# Fitting a minibinder to a DUF952 protein

The surface this binder covers, on a bacterial DUF952 domain-containing protein, is made of a strand, nearby loops and a small piece of helix, with acidic side chains among hydrophobic ones. The binder is a helical protein of 93 residues. All structures and binding changes here are computed predictions, not measurements.

Target sequence: MSDRIIYHITSAQEWDLAQSQGEYEPRQFAAEGFIHCSHAHQLEAVMKRFFQGQTDLVVLEINSAALKCDVIEENLEGGAELYPHIYGKLPLDAVIDCKYF

Starting binder: QSLAERFEEFSEEFIEEEFPEKVREGLSPEELRQFYAEVQHAIFEAFIEENLEEEYGPEEAEEKKKELIKINKKNARAIRERLEERLEELLNQ

Structure prediction before any mutation:
Amino acid sequence: MSDRIIYHITSAQEWDLAQSQGEYEPRQFAAEGFIHCSHAHQLEAVMKRFFQGQTDLVVLEINSAALKCDVIEENLEGGAELYPHIYGKLPLDAVIDCKYF
Amino acid sequence: QSLAERFEEFSEEFIEEEFPEKVREGLSPEELRQFYAEVQHAIFEAFIEENLEEEYGPEEAEEKKKELIKINKKNARAIRERLEERLEELLNQ
């Protein structure tokens, strides 16, 4: 058994909606078919590169071992690093913590 | 021919002709997942180099790359499924 902790950045609004609905589906999921995640060491760079200037962000800490869908390490945007992508909607019981920014 | 159709054709040609030389045996499930990710990335980068940068020059290729990223995301699951299928074919020869 291995716990693999991965992180997802979303808005407080989207996370509040997910908690009221019982599952998390980010806005881009319908078009892309996956949830973009990061390993811990990648998180600061992703925040600076893609989320700079945004307020009310939430970082979700996810236990990927609790997921029943595929989690695939890949890079679909170019660059040297691979990122975990969740190919399914995120059940809330896989989220083990969240931190607001 | 659209950029999406060009990328799909390039991807299939790569999987048919280049992928067999990259096949590695004895991979664990985790290693196999990483292997497919490496191949998917190689297809994406090779297409950029061979079909965008050579055809359009650096500035216009960069603009086309943004569109390609969207296409690559949309195609990622299909490419992975095709790689799995191709690997099975090669291992059963």
């Amino acid at each position: 058994m291995s716990d693999r902790i991965i992180y997802h950045i979303t808005s407080a609004q989207e996370w509040d909606l997910a908690q009221s609905q019982g599952e998390y589906e980010p806005r881009q999921f319908a078009a892309e078919g996956f949830i973009h995640c990061s390993h811990a060491h990648q998180l600061e760079a992703v925040m600076k590169r893609f989320f700079q200037g945004q307020t009310d962000l939430v970082v979700l800490e996810i236990n990927s071992a609790a997921l029943k869908c595929d989690v695939i390490e890949e890079n679909l945007e170019g660059g040297a690093e691979l990122y975990p992508h969740i190919y399914g909607k995120l059940p809330l019981d896989a989220v083990i913590d969240c931190k607001y920014f | 021919q659209s950029l999406a159709e060009r990328f799909e054709e390039f991807s299939e040609e790569f999987i048919e002709e280049e992928f067999p030389e990259k096949v590695r045996e004895g991979l664990s499930p985790e290693e196999l997942r990483q292997f497919y990710a490496e191949v998917q990335h190689a297809i994406f980068e090779a297409f950029i180099e061979e079909n965008l940068e050579e055809e359009y020059g650096p500035e216009e290729a960069e603009e086309k790359k943004k569109e390609l990223i969207k296409i690559n995301k949309k195609n990622a699951r299909a490419i992975r499924e095709r790689l799995e299928e191709r690997l099975e074919e090669l291992l059963n020869q």

Each mutant is made from, and compared with, the running best, initially the starting binder.

## 1. Isoleucine 69 to phenylalanine

Tighter or looser predicted binding after this mutation?

Result: Looser. Binder Ile69, in helix 3, rests against target Glu77. With phenylalanine, no reliable binding position emerges, perhaps because the ring is too bulky.

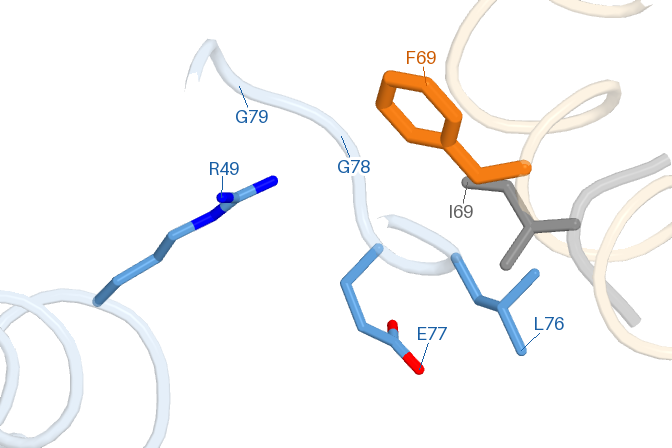
Isoleucine 69 to phenylalanine near target Leu76 and Glu77, with the old side chain gray, the new orange and target residues blue. Each close-up shows one of several predicted models, with close polar atoms joined by dashes; the discussion ignores those that don't recur across predictions.

## 2. Arginine 33 to tyrosine, alanine 76 to glycine, arginine 80 to glutamine

Is this mutant predicted to bind worse than the running best?

Result: Yes, worse. Binder Arg33 has no steady partner, but binder Ala76 touches target Leu76, and binder Arg80 forms a salt bridge with target Asp70. The mutant's placement is uncertain, and no single mutation can be blamed.

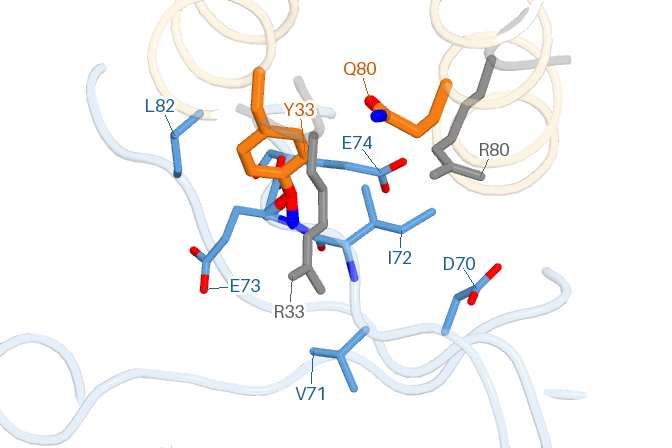
Arginine 33 to tyrosine and arginine 80 to glutamine, near target Asp70 and Ile72.

## 3. Arginine 80 to glutamine

Which direction does predicted affinity move with this mutation alone?

Result: Downward. Binder Arg80 lies against target Ile72 while pairing with Asp70. Shorter, neutral glutamine cannot form a salt bridge, which may explain the loss.

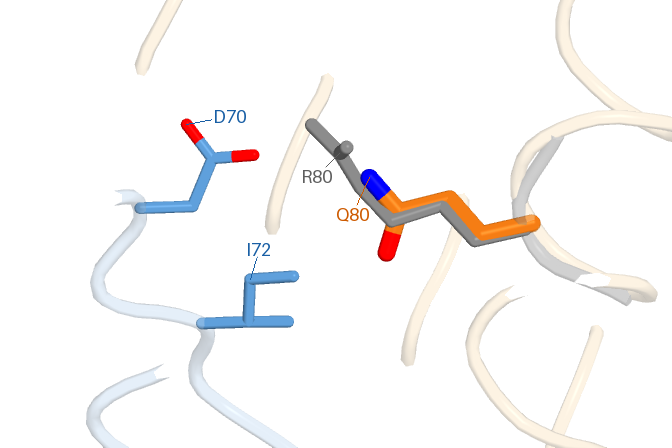
Arginine 80 to glutamine, overlaid near target Asp70 and Ile72.

## 4. Arginine 33 to methionine, phenylalanine 44 to tryptophan, asparagine 72 to glutamine

Is modelled binding tighter or looser after these mutations?

Result: Looser. Binder Phe44 covers target Glu77 and Gly78, and binder Asn72 hydrogen-bonds to the backbone of target Leu76. Larger replacements may fit this loop poorly, though their effects cannot be separated from the methionine's.

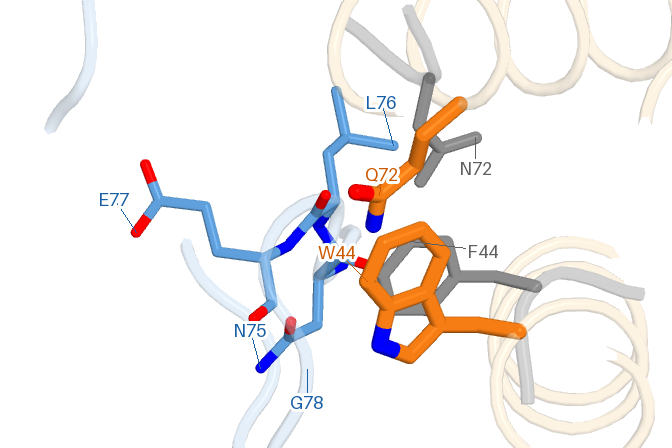
Phenylalanine 44 to tryptophan and asparagine 72 to glutamine, overlaid near target Leu76 through Gly78.

## 5. Isoleucine 69 to glutamate

Does this make a worse predicted binder than the running best?

Result: Yes. Binder Ile69 sits against target Glu77, so glutamate would probably bring like charges together.

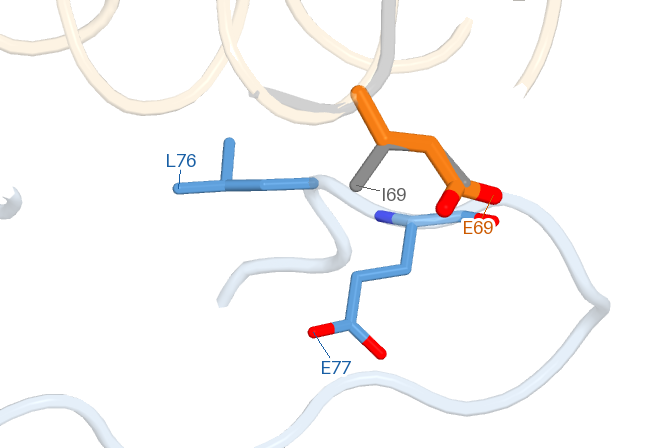
Isoleucine 69 to glutamate, overlaid near target Leu76 and Glu77.

## 6. Glutamine 34 to tyrosine, arginine 80 to asparagine

Which way does computed affinity move with this pair?

Result: Downward. Binder Gln34 only grazes target Glu73. Losing binder Arg80's salt bridge is a plausible cause, as in mutant 3, but the tyrosine may contribute.

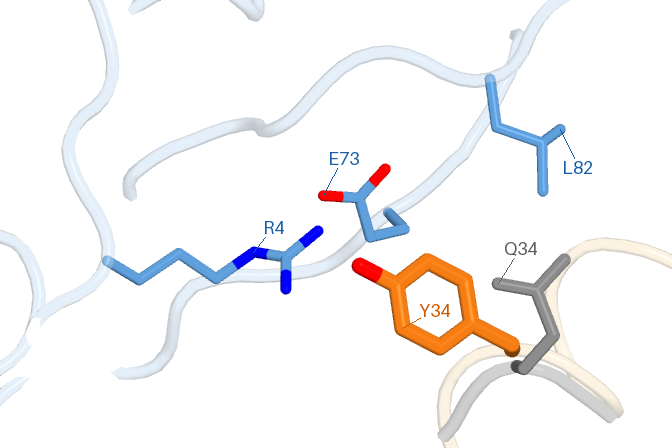
Glutamine 34 to tyrosine, overlaid near target Arg4, Glu73 and Leu82.

## 7. Alanine 37 to histidine, asparagine 72 to glutamine, lysine 73 to arginine

Tighter or looser predicted binding this time?

Result: Looser. Binder Lys73 forms salt bridges with target Glu32 and Glu77. Arginine keeps the charge but changes its shape, glutamine may displace binder Asn72's hydrogen bond, and histidine adds bulk. Any could be responsible.

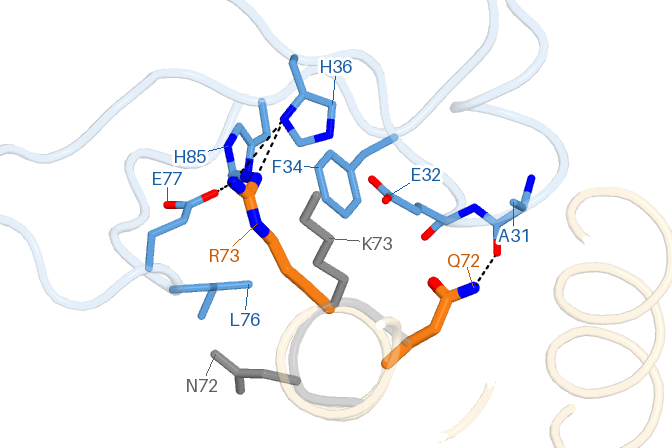
Lysine 73 to arginine and asparagine 72 to glutamine, near target Glu32, Leu76 and Glu77.

## 8. Arginine 33 to proline

Is this mutant expected to bind worse than the running best?

Result: Yes. Binder Arg33 has no lasting target contact, so contacts do not explain this. Proline may distort helix 2.

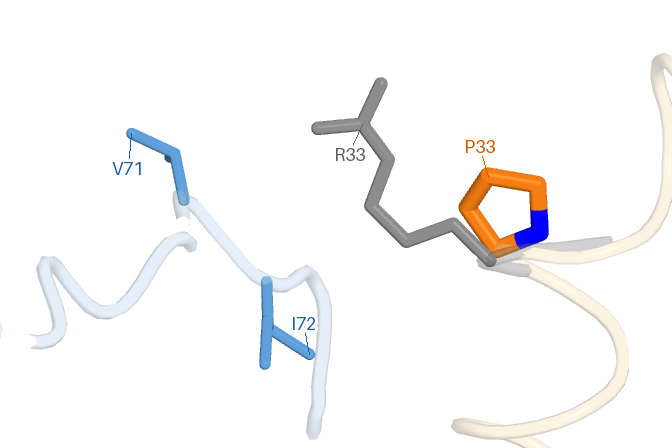
Arginine 33 to proline, overlaid near target Val71 and Ile72.

## 9. Alanine 37 to methionine

Where does predicted affinity go with this mutation?

Result: Downward. Binder Ala37, in helix 2, brushes Glu73 and Glu74 on the target's strand. There may be too little room for methionine.

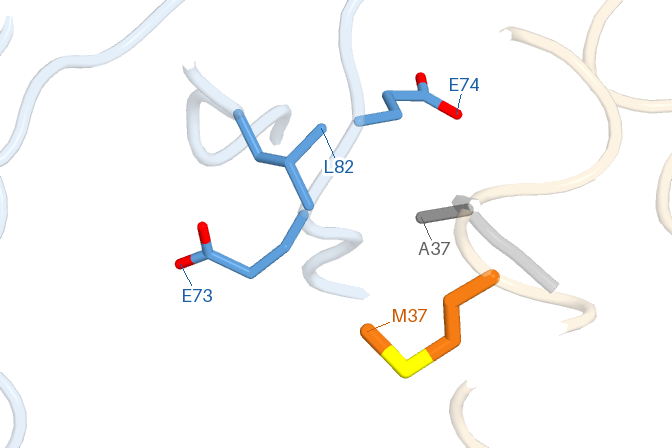
Alanine 37 to methionine, overlaid near target Glu73 and Glu74.

## 10. Histidine 41 to asparagine, lysine 73 to tyrosine

Tighter or looser modelled binding after this pair?

Result: Far tighter, and this becomes the running best. Binder Tyr73 gives up lysine's salt bridges but keeps contact with target Glu32, Phe34, Leu76 and Glu77, reaches His36 and hydrogen-bonds to Glu77. A ring tipped with a hydroxyl plausibly suits this partly aromatic, partly polar patch.

In helix 2, binder His41 leans on target Asn75, whereas its replacement only skims Asn75 and Gly78. Binder Arg77 also gains contact with target Tyr87. Neither mutation is tested alone, so the credit belongs to the pair.

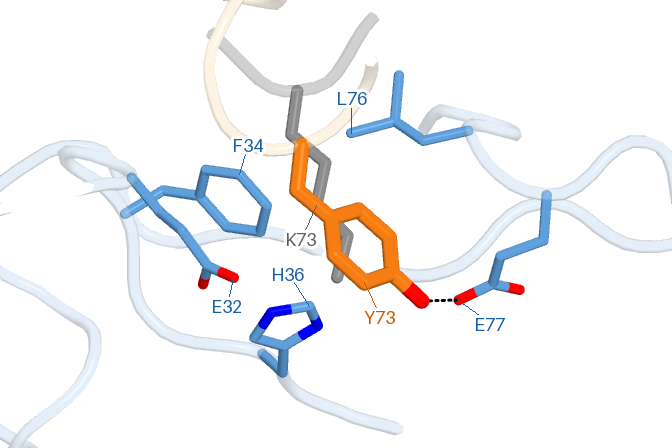
Lysine 73 to tyrosine, among target Glu32, Phe34, His36, Leu76 and Glu77.

## 11. Lysine 65 to proline

Is predicted binding worse than for the new running best?

Result: Yes, far worse. Binder Lys65 has only a glancing contact with target Glu77, so disruption of helix 3 by proline seems the likelier cause.

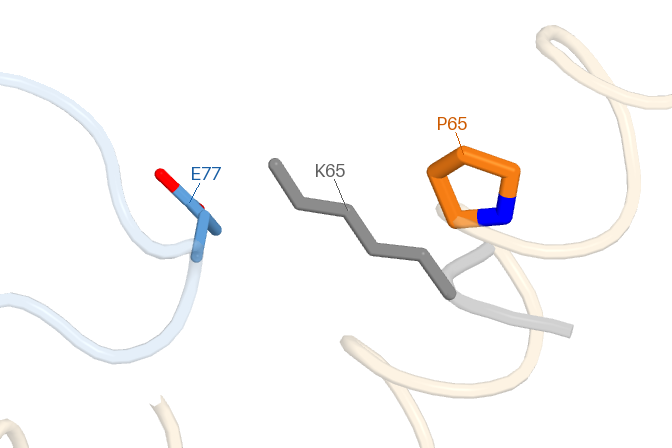
Lysine 65 to proline, overlaid near target Glu77.

## 12. Isoleucine 69 to glycine, alanine 76 to valine

Which direction does computed affinity take?

Result: Sharply downward. Glycine removes the binder side chain resting on target Glu77, while valine may crowd target Leu76. Both also tend to favor helices less than the residues they replace.

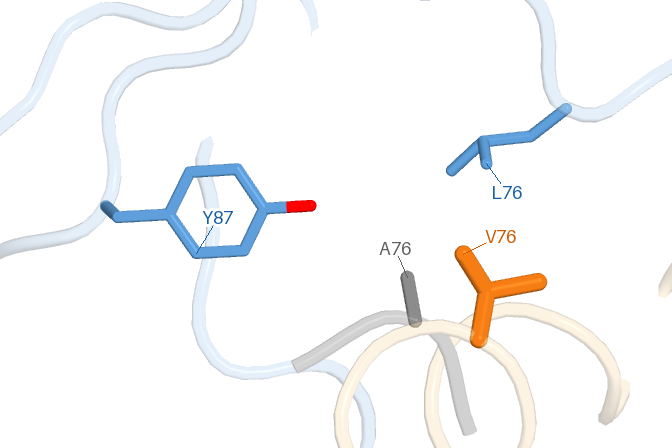
Alanine 76 to valine, overlaid near target Leu76 and Tyr87.

## 13. Asparagine 41 to leucine, arginine 77 to phenylalanine

Does predicted binding tighten or loosen?

Result: It loosens greatly. Binder Arg77 lies against target Tyr87 and hydrogen-bonds to its backbone, a bond phenylalanine's ring cannot make. Leucine puts a hydrophobic group near the target's polar Asn75. Either could hurt.

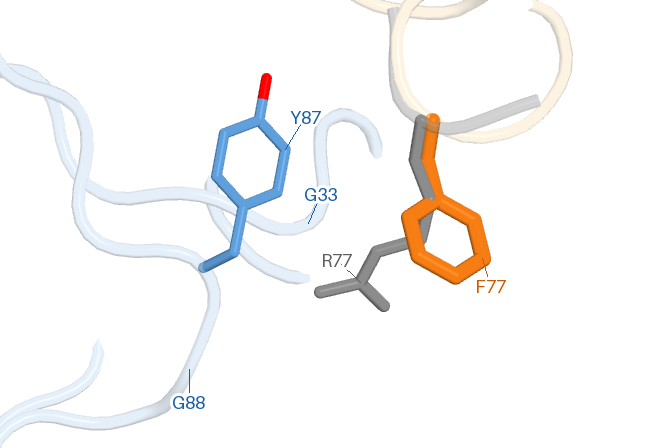
Arginine 77 to phenylalanine, overlaid near target Gly33 and Tyr87.

## 14. Phenylalanine 44 to tyrosine, lysine 74 to alanine, alanine 76 to lysine

Is this a worse modelled binder than the running best?

Result: Yes, much worse. The mutations add a hydroxyl near target Glu77 and Gly78, trim a side chain touching target Ala31, and put a long, charged one beside target Leu76. Without a dependable model of the complex, the cause stays open.

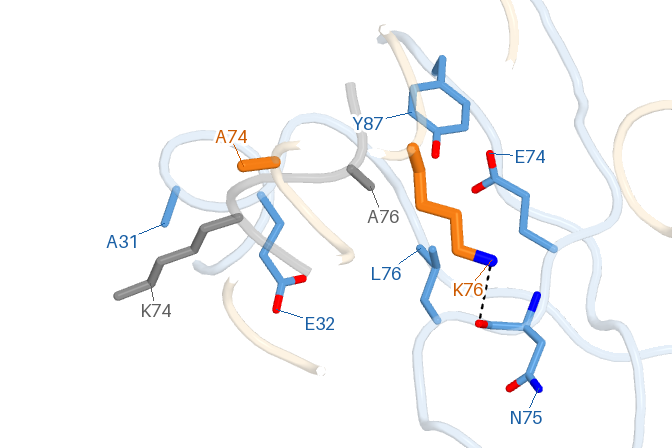
Alanine 76 to lysine and lysine 74 to alanine, near target Ala31 and Leu76.

## 15. Arginine 33 to lysine

Which way does predicted affinity move?

Result: Upward, and the mutation is carried forward. Where binder Arg33 has no steady partner, Lys33 meets target Asp70. The charge is unchanged, so lysine's shorter reach or compact tip probably fits this acidic spot better.

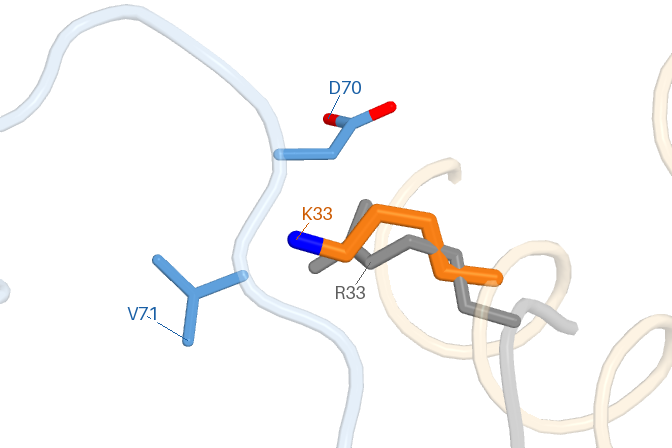
Arginine 33 to lysine, near target Asp70 and Val71.

## 16. Asparagine 72 to arginine, tyrosine 73 to tryptophan, arginine 80 to asparagine

Tighter or looser computed binding after these mutations?

Result: Far looser. The replaced binder residues hydrogen-bond to target Leu76 and Glu77 and form the salt bridge to Asp70. Disturbing them together probably undoes much of helix 3's fit.

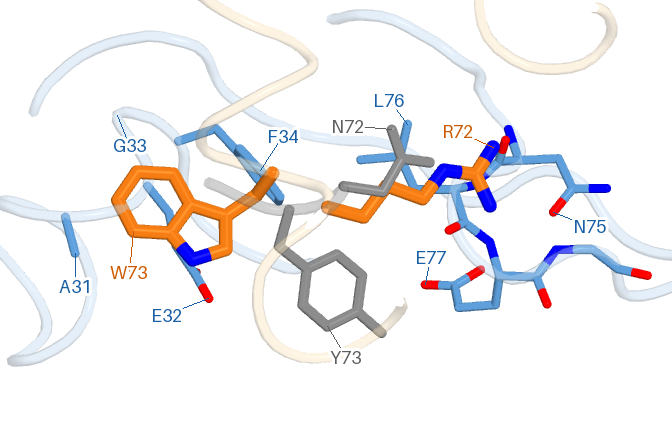
Tyrosine 73 to tryptophan and asparagine 72 to arginine, overlaid near target Phe34, Leu76 and Glu77.

## 17. Lysine 74 to proline, arginine 77 to lysine, leucine 87 to tyrosine

Is this mutant predicted to bind worse than the running best?

Result: No, better, and all three mutations are kept. Binder Pro74, like the lysine before it, only grazes target Ala31 and Glu32. Binder Lys77 still touches target Tyr87 but lacks arginine's hydrogen bonds to the Gly33 and Tyr87 backbones. The binder's own position 87 has no steady target contact either way. These contacts do not explain the gain.

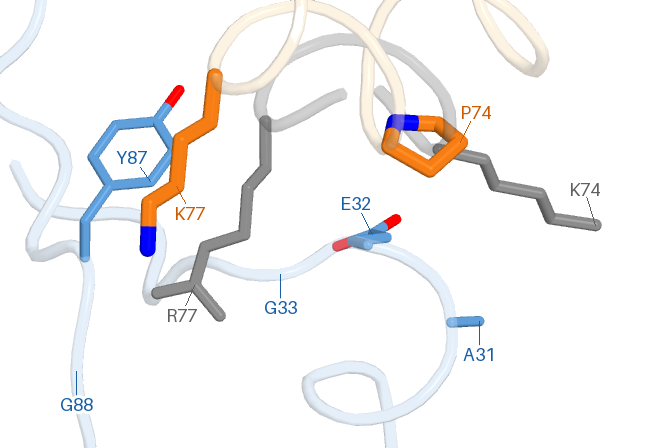
Arginine 77 to lysine and lysine 74 to proline, near target Ala31, Glu32 and Tyr87.

## 18. Glutamate 45 to arginine

In which direction does modelled affinity shift?

Result: Steeply downward. Binder Glu45, in helix 2, has no consistent target partner, so contacts offer no explanation. Reversing its charge might unsettle the binder itself.

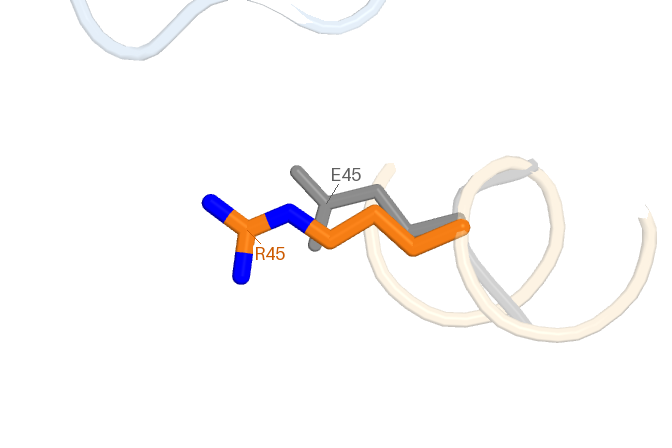
Glutamate 45 to arginine, overlaid with no target residue close enough to draw.

## 19. Arginine 80 to glutamate

Tighter or looser predicted binding after this mutation?

Result: Far looser. Binder Arg80 now rests on target Ile72 and Tyr87, hydrogen-bonds to that tyrosine and forms a salt bridge with target Glu74. Glutamate probably turns the attraction into repulsion.

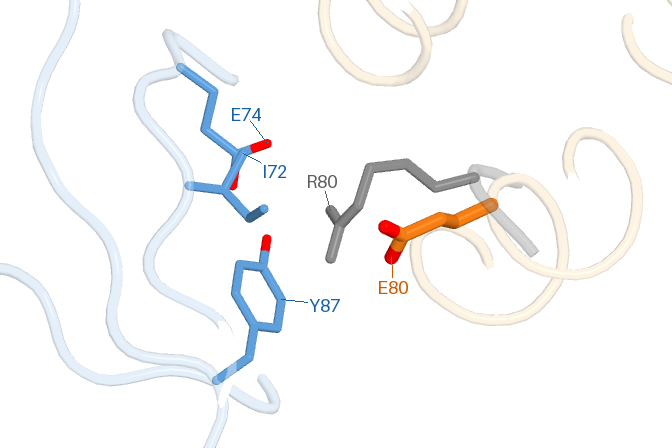
Arginine 80 to glutamate, overlaid near target Ile72, Glu74 and Tyr87.

## What this target wants

The overall best is mutant 17, predicted to bind far better than the start. It carries Lys33, Asn41, Tyr73, Pro74, Lys77 and Tyr87.

Final binder: QSLAERFEEFSEEFIEEEFPEKVREGLSPEELKQFYAEVQNAIFEAFIEENLEEEYGPEEAEEKKKELIKINYPNAKAIRERLEERYEELLNQ

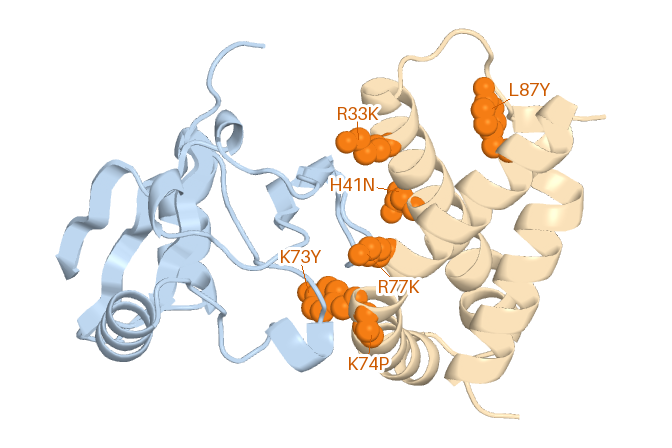
The final complex, with the target pale blue, the binder pale orange and mutated side chains as orange spheres.

The predictions favor an interface carried mainly by binder helix 3. Tyr73, introduced together with Asn41, sets a hydroxyl-bearing ring among target Phe34, His36 and Leu76. Around it, the binder's aliphatic Ile69, short polar Asn72 and small Ala76 fit the target's Leu76–Glu77 loop. From helix 2, binder Phe44 covers the same loop, and Gln34 hydrogen-bonds to the backbone of target Glu73.

They also favor well-placed positive side chains: binder Lys33 pairing with target Asp70, binder Arg80 with target Glu74, and binder Lys77 lying against target Tyr87.

The predictions argue against glutamine or glutamate at binder position 80, phenylalanine or glutamate at 69, bulk at 37 and charge reversal at 45. They disfavor proline at 33 and 65, although the best design accommodates it at 74.